Changes to a minibinder against a DUF924 domain-containing protein

The starting design is a 64-residue minibinder whose helices, strands and loops lie against a mostly helical surface of its target, a DUF924 domain-containing protein from Hyphomicrobiales. All structures and binding changes here are computed, not measured.

Target sequence: MDTIALPTSWKTDVLHFWFDELTPEDWFNGSDTLDGTITRRFREIHDQVAHQPPDDVWHEADSALAAIIVLDQFPRNMFRRQARAFATDTLAAQITHNAVDKGLDRSLDDDRKQFLYMPLMHSERLDDQERCVSLFEALGREKNLEFAREHRDVIARFGRFPHRNEALGRSSSEDELAYLEEARRYGQ

Starting binder: MRLSPAMEAFVRRIRERNPERFGNRPRRVYPVRNARDAREYLNGAAFLFEYDGRRYALVPDFFR

Structure prediction before any mutation:
């Protein structure tokens, strides 16, 4: 892969978009319009960061956070129901671990911390899930913690998210199919 | 929370009346017991509704 240059403003553009242009409604509910906007504005930035995160991602809080949004959040908007939605999850989780290990998260407010930690909630590794629960316990947002525990419990039970099996081309076991059927009864 | 058939039908109607907001995206229902719950579900952005005198939140099914 050739070296790819990011615009010098990439970090500011990503953070301004996510935290100043978008609302919590946009973050969690999404829309086809938002998906299109993210694709148009940030697909090239995503591809460049996925290929090689800039060095400051490993040393500076805002750079780590911007890279995580690009690697963990944007693919879920750009590549819905495709395996590619999850392709950069491991890299995003590595950035989270590094940021937390170095204490970079200490300078961030609670909303920013929520997104900095999110790659661990998306991980299919139990160790990552346990760290995620601990981080959300410290954050003190009860509903984030409930979500983190729900995710951890699925990984503890199955070693993976059965919900992703179709997108990833993975065959579900009988136990996973039963779980998915029961989970359907919790909503629409 | 697990939904009764009557509550499932009620939630389906909410989603059908708000297609731009919900589309075909799966949701889960969580109880809203107090003002803190309302604030904390999705940073206050969860769709809230009342059913049979109690409040609930529709939250994206983040597993799906």
């Amino acid at each position: 892969m050739d070296t790819i240059a990011l615009p010098t403003s990439w970090k500011t553009d990503v953070l301004h978009f996510w935290f100043d242009e978008l609302t919590p409604e946009d973050w969690f509910n999404g829309s086809d319009t938002l998906d299109g906007t993210i694709t148009r504005r940030f697909r090239e930035i995503h591809d460049q960061v996925a290929h090689q995160p800039p060095d400051d991602v490993w040393h500076e809080a805002d750079s780590a956070l911007a890279a995580i949004i690009v690697l963990d959040q944007f693919p879920r908007n750009m590549f819905r129901r495709q395996a590619r939605a999850f392709a950069t999850d491991t890299l995003a989780a590595q950035i989270t671990h590094n940021a937390v290990d170095k204490g970079l998260d200490r300078s961030l407010d609670d909303d920013r911390k929520q997104f900095l930690y999110m790659p661990l909630m998306h991980s299919e590794r139990l160790d990552d899930q346990e760290r995620c629960v601990s981080l959300f316990e410290a954050l003190g947002r009860e509903k984030n913690l409930e979500f983190a525990r729900e995710h951890r419990d699925v990984i503890a039970r199955f070693g993976r998210f059965p919900h992703r099996n179709e997108a990833l081309g993975r065959s579900s076991s009988e136990d996973e199919l039963a779980y998915l059927e029961e989970a359907r009864r919790y909503g629409q | 929370m697990r939904l009764s058939p009557a509550m499932e039908a009620f939630v389906r109607r909410i989603r059908e009346r708000n297609p731009e907001r919900f589309g075909n995206r799966p949701r889960r229902v969580y109880p809203v017991r107090n003002a803190r719950d309302a604030r904390e579900y999705l940073n206050g952005a969860a769709f809230l509704f009342e059913y049979d005198g109690r409040r609930y939140a529709l939250v994206p099914d983040f597993f799906r």

The binder's third helix runs past the target's Phe28 and Lys143, and its tail reaches Phe147 and the patch around His151. Its N-terminal region meets the target's C-terminal end, and several of its arginines pair with acidic target residues.

Trial 1 makes R2W and V11A. The binder's Arg2 forms a salt bridge with target Glu182 and rests against Arg185 and Tyr186, while its Val11 touches target Gln188. For this variant, we'd expect binding to be weaker than that of the running best, which remains the starting design. The variant cannot be placed reliably, and either lost charge pairing or reduced packing could be responsible.

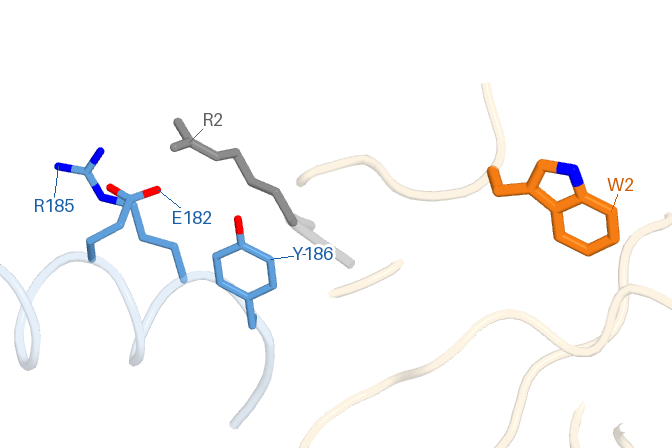
R2W overlaid on the earlier pose, with the old side chain gray, the new one orange, and target Glu182, Arg185 and Tyr186 blue. The close-ups each come from a single predicted structure, whose polar contacts are dashed; the text goes by what most predictions agree on, which may be fewer bonds.

Trial 2 makes F47Y in the binder's second strand, where Phe47 has no consistent target contact. Put simply, F47Y is predicted to make this binder stick less tightly, and it is dropped. No dependable pose emerges, and the contacts do not explain why an added hydroxyl hurts.

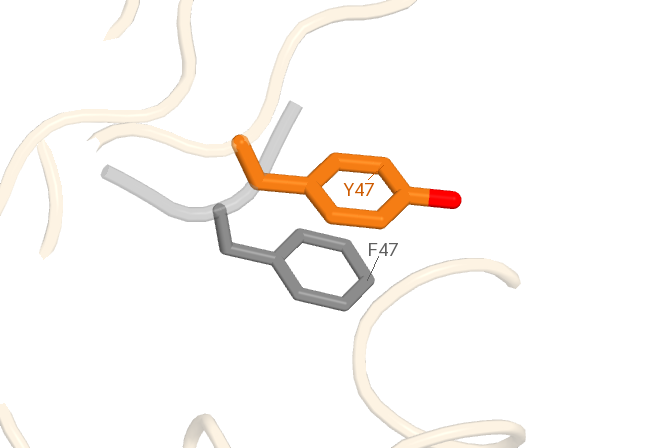
F47Y, with no target residue near enough to draw.

Trial 3 makes E40M in the third helix. The binder's Glu40 hydrogen-bonds to the backbone of target Glu142 and Lys143, despite the like charge of Glu142. Relative to the running best, predicted binding deteriorates sharply. The variant's placement is uncertain, but methionine probably cannot replace a carboxylate as a partner for that backbone.

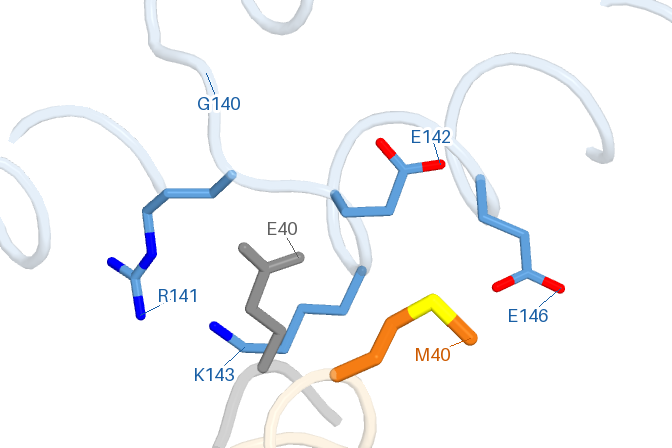
E40M beside target Gly140, Arg141, Glu142, Lys143 and Glu146.

Trial 4 makes R21H in the second helix, where the binder's Arg21 pairs with target Glu25. With R21H, the modelled hold on the target loosens greatly, and no clear pose remains. Histidine is shorter and mostly uncharged, so it is unlikely to sustain the salt bridge.

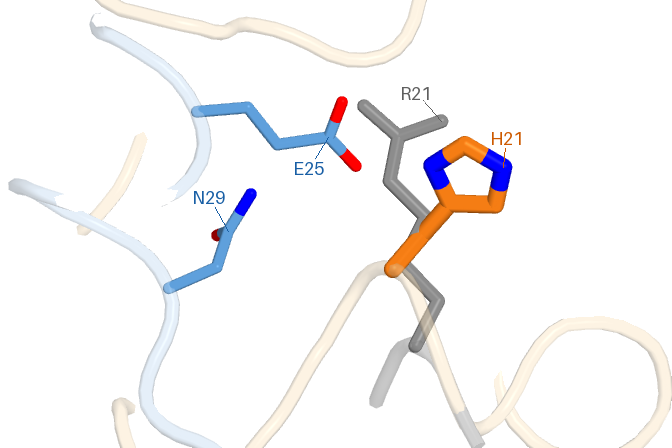
R21H near target Glu25 and Asn29.

Trial 5 combines R28K and E40M. The binder's Arg28, in the first strand, forms a salt bridge with target Glu150, and its Glu40 bonds to the target backbone. Binding-wise, the variant is predicted to be severely impaired, and its placement is unresolved. Since E40M is damaging alone, this says little about lysine.

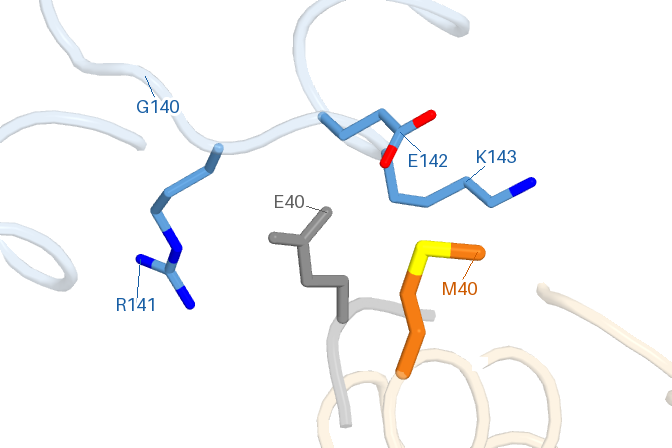
E40M with target Gly140, Arg141, Glu142 and Lys143.

Trial 6 makes G44L in the binder's third helix, where Gly44 has no lasting contact with the target. For the G44L variant, we'd expect binding to be much stronger than the running best's, and the change is carried forward. Leu44 nestles against target Phe28 and Phe147, probably burying aromatic surface that glycine leaves uncovered. Elsewhere, binder Arg33 gains a salt bridge with target Glu142, while binder Leu3 loses contact with target Arg185 through Gly187.

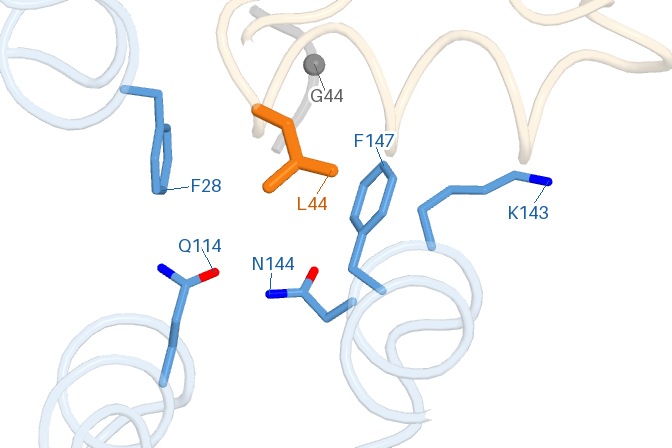
G44L near target Phe28 and Phe147, with the old binder overlaid on the new pose.

Trial 7 makes Y30L and F62M. The binder's Tyr30 leans on target Phe147, and Phe62 in its tail meets target Phe28 and Phe147. Put simply, the pair is predicted to make the binder stick more tightly, and both changes are kept. Leu30 only grazes Phe147, while Met62 retains the aromatic contacts and a backbone hydrogen bond to target His151. Flexible methionine may fit better there, but neither change is tested alone.

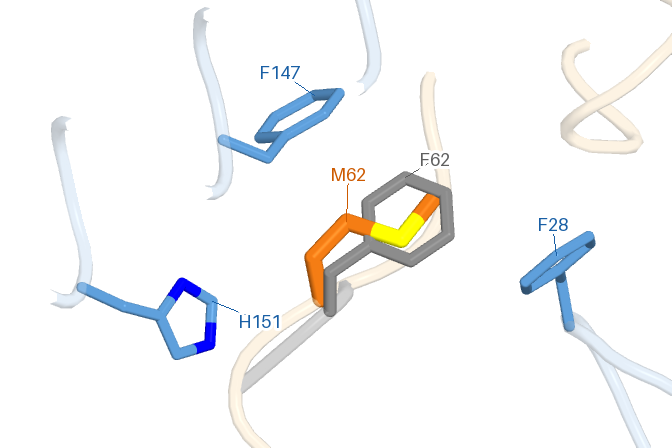
F62M with target Phe28, Phe147 and His151.

Trial 8 makes R28L and F63V. The binder's Arg28 pairs with target Glu150, and its Phe63 sits among target Glu150, His151, Val154, Phe161 and His163. Relative to the running best, computed binding deteriorates greatly, with no trustworthy pose. Leucine cannot form the salt bridge and valine fills less space than phenylalanine, so either could account for the loss.

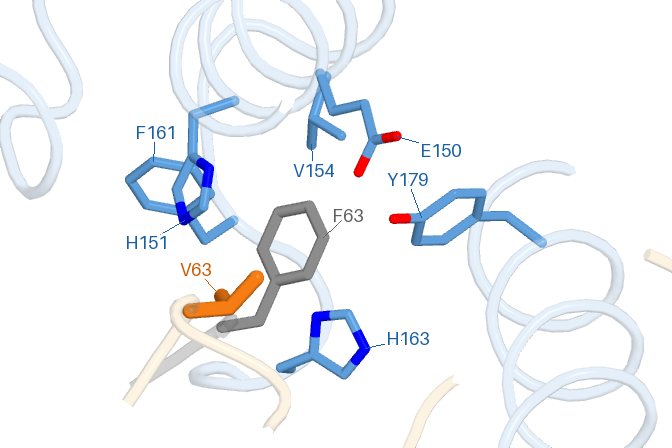
F63V among target Glu150, His151, Val154, Phe161 and His163.

Trial 9 makes E8M and R28A. Glu8, in the binder's first helix, just brushes target Gln188, while binder Arg28 holds target Glu150. With these changes, the predicted grip loosens considerably. Met8 still brushes Gln188, but Ala28 loses the salt bridge and only skims target Gly187. The missing charge pair is the likelier cause, though it is not isolated.

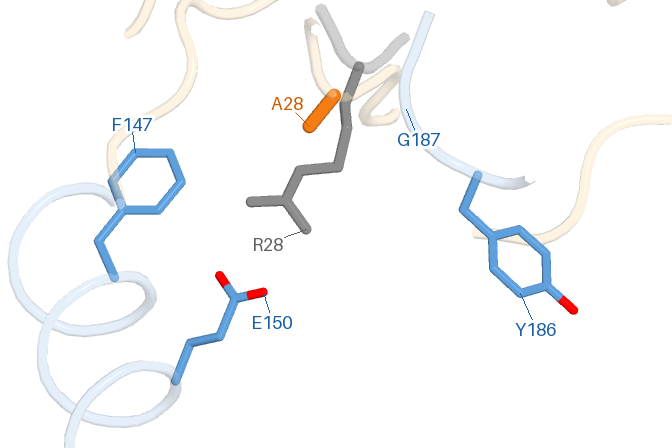
R28A near target Phe147, Glu150, Tyr186 and Gly187.

Trial 10 makes L3F and L30M. The binder's Leu3 now rests on target Gln188, and its Leu30 lightly meets target Phe147. Binding-wise, the variant is expected to be about unchanged, so the running best stays. Phe3 hardly reaches Gln188 and Met30 finds no regular partner, suggesting that both positions are peripheral.

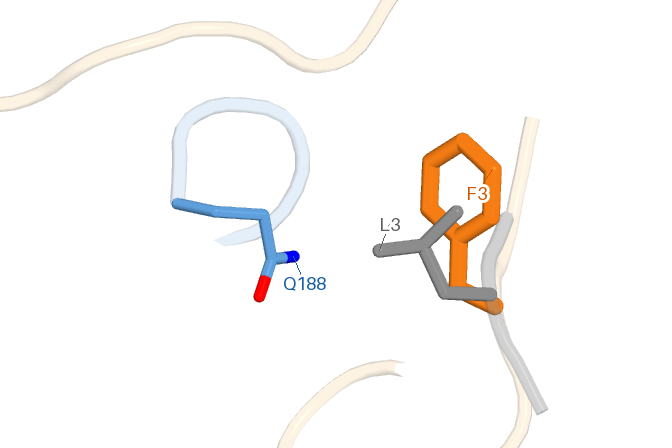
L3F beside target Gln188.

Trial 11 makes N24R and R27H. Asn24, in the binder's second helix, has no stable target contact; its Arg27 hydrogen-bonds to target Asn29 and, backbone to backbone, to Gln188. For this variant, we'd expect binding to be stronger than the running best's, and both changes go forward. Arg24 forms salt bridges with target Asp32 and Asp35, bonds to the backbone of Asn29 and lies along Gly30 and Ser31. His27 keeps the Asn29 bond but loses that to Gln188. The new charge pairing plausibly outweighs repulsion from nearby target Arg80, although the gain belongs to the changes jointly.

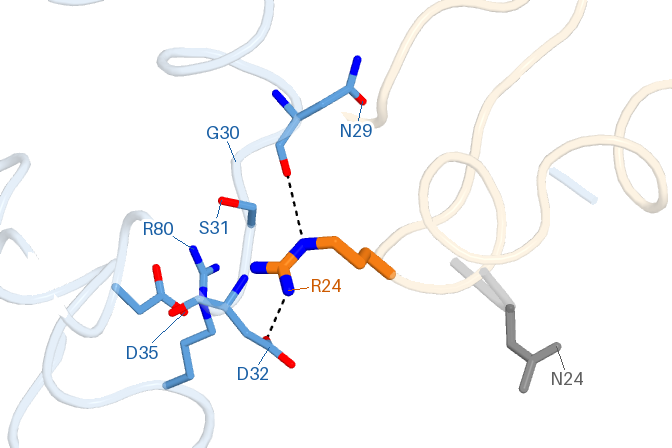
N24R near target Asn29, Asp32, Asp35 and Arg80, with the old binder overlaid on the new pose.

Trial 12 makes Y41Q and L44I in the third helix. The binder's Tyr41 lies against target Lys143, and its Leu44 against target Phe28 and Phe147. Put simply, the pair is predicted to make the binder stick far less tightly, leaving its position in doubt. Glutamine lacks the ring's broad surface, and isoleucine branches closer to the backbone than leucine; either may spoil the fit.

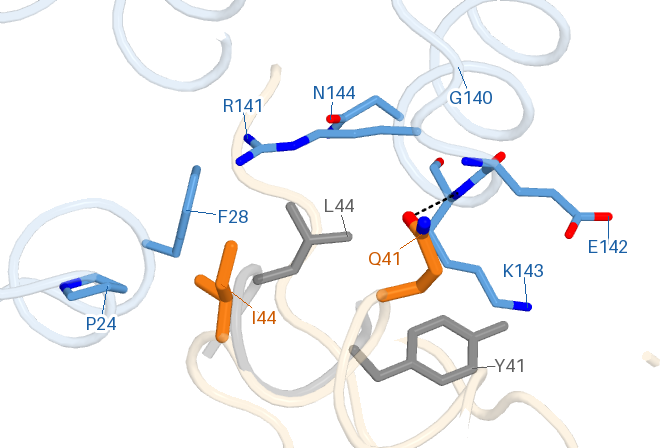
L44I and Y41Q near target Pro24, Phe28, Lys143 and Asn144.

Trial 13 makes R28M and A45E. The binder's Arg28 pairs with target Glu150, and the backbone of its loop residue Ala45 bonds to target Asn29. Relative to the running best, modelled binding deteriorates steeply, and no credible arrangement emerges. Losing the salt bridge may matter again, as may adding a negative charge.

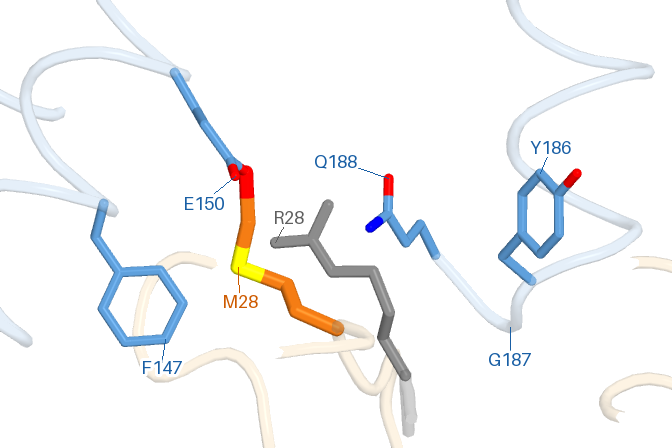
R28M near target Phe147, Glu150 and Tyr186 through Gln188.

Trial 14 makes H27L in the first strand, where the binder's His27 hydrogen-bonds to target Asn29. With H27L, the computed hold loosens greatly, and the pose is uncertain. Arginine and histidine both supply a bond that leucine's side chain cannot, so this position probably needs a polar group.

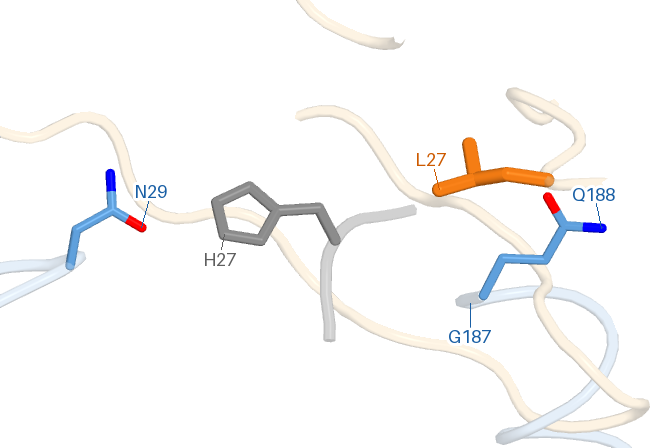
H27L overlaid on the earlier pose, with target Asn29, Gly187 and Gln188.

Trial 15 makes R24H and M62V. The binder's Arg24 pairs with target Asp32 and Asp35, and its Met62 spans target Phe28 and Phe147. Binding-wise, the variant is predicted to be heavily impaired. His24 touches target Ser31 and hydrogen-bonds to Asp32 without the salt bridges, while Val62 reaches only Phe28. Binder Arg15 also lets go of the target's C-terminal end. Both replacements seem too short, though their effects cannot be separated.

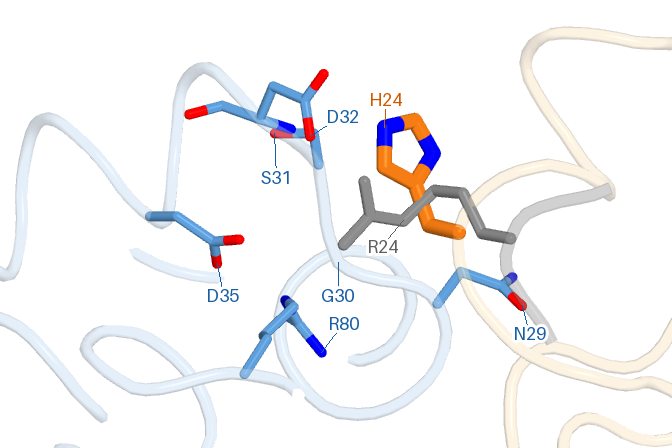
R24H near target Ser31, Asp32, Asp35 and Arg80.

The best design overall comes from trial 11. It carries N24R, R27H, Y30L, G44L and F62M, and is predicted to bind far better than the start, with a confidently modelled interface.

Final binder: MRLSPAMEAFVRRIRERNPERFGRRPHRVLPVRNARDAREYLNLAAFLFEYDGRRYALVPDMFR

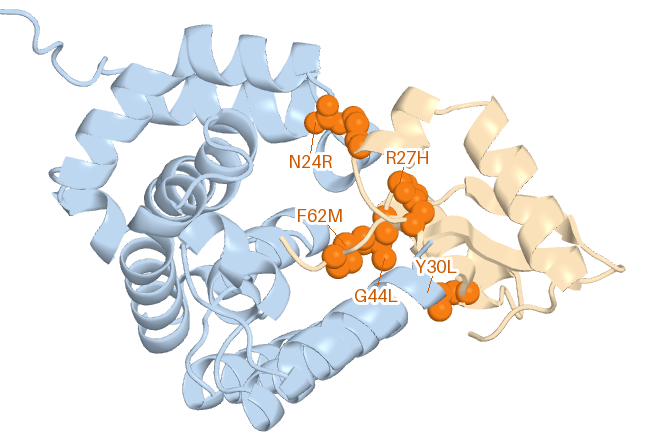
The final complex, with the target pale blue, the binder pale orange and the changed side chains as orange spheres.

The predictions favor a binder that covers the target's Phe28 and Phe147 with hydrophobic side chains. Leucine at binder position 44 has the clearest support, accompanied by methionine at 62 and aromatic rings at 41 and 63. Around this core they favor arginines at binder positions 21, 24 and 28 facing target carboxylates, a hydrogen-bonding side chain at 27 for target Asn29, and glutamate at 40 for the target backbone. The evidence for positions 24, 28, 41, 62 and 63 comes only from paired changes. The predictions argue against shrinking the core side chains, replacing those arginines with shorter or neutral residues, and making positions 27 or 40 hydrophobic.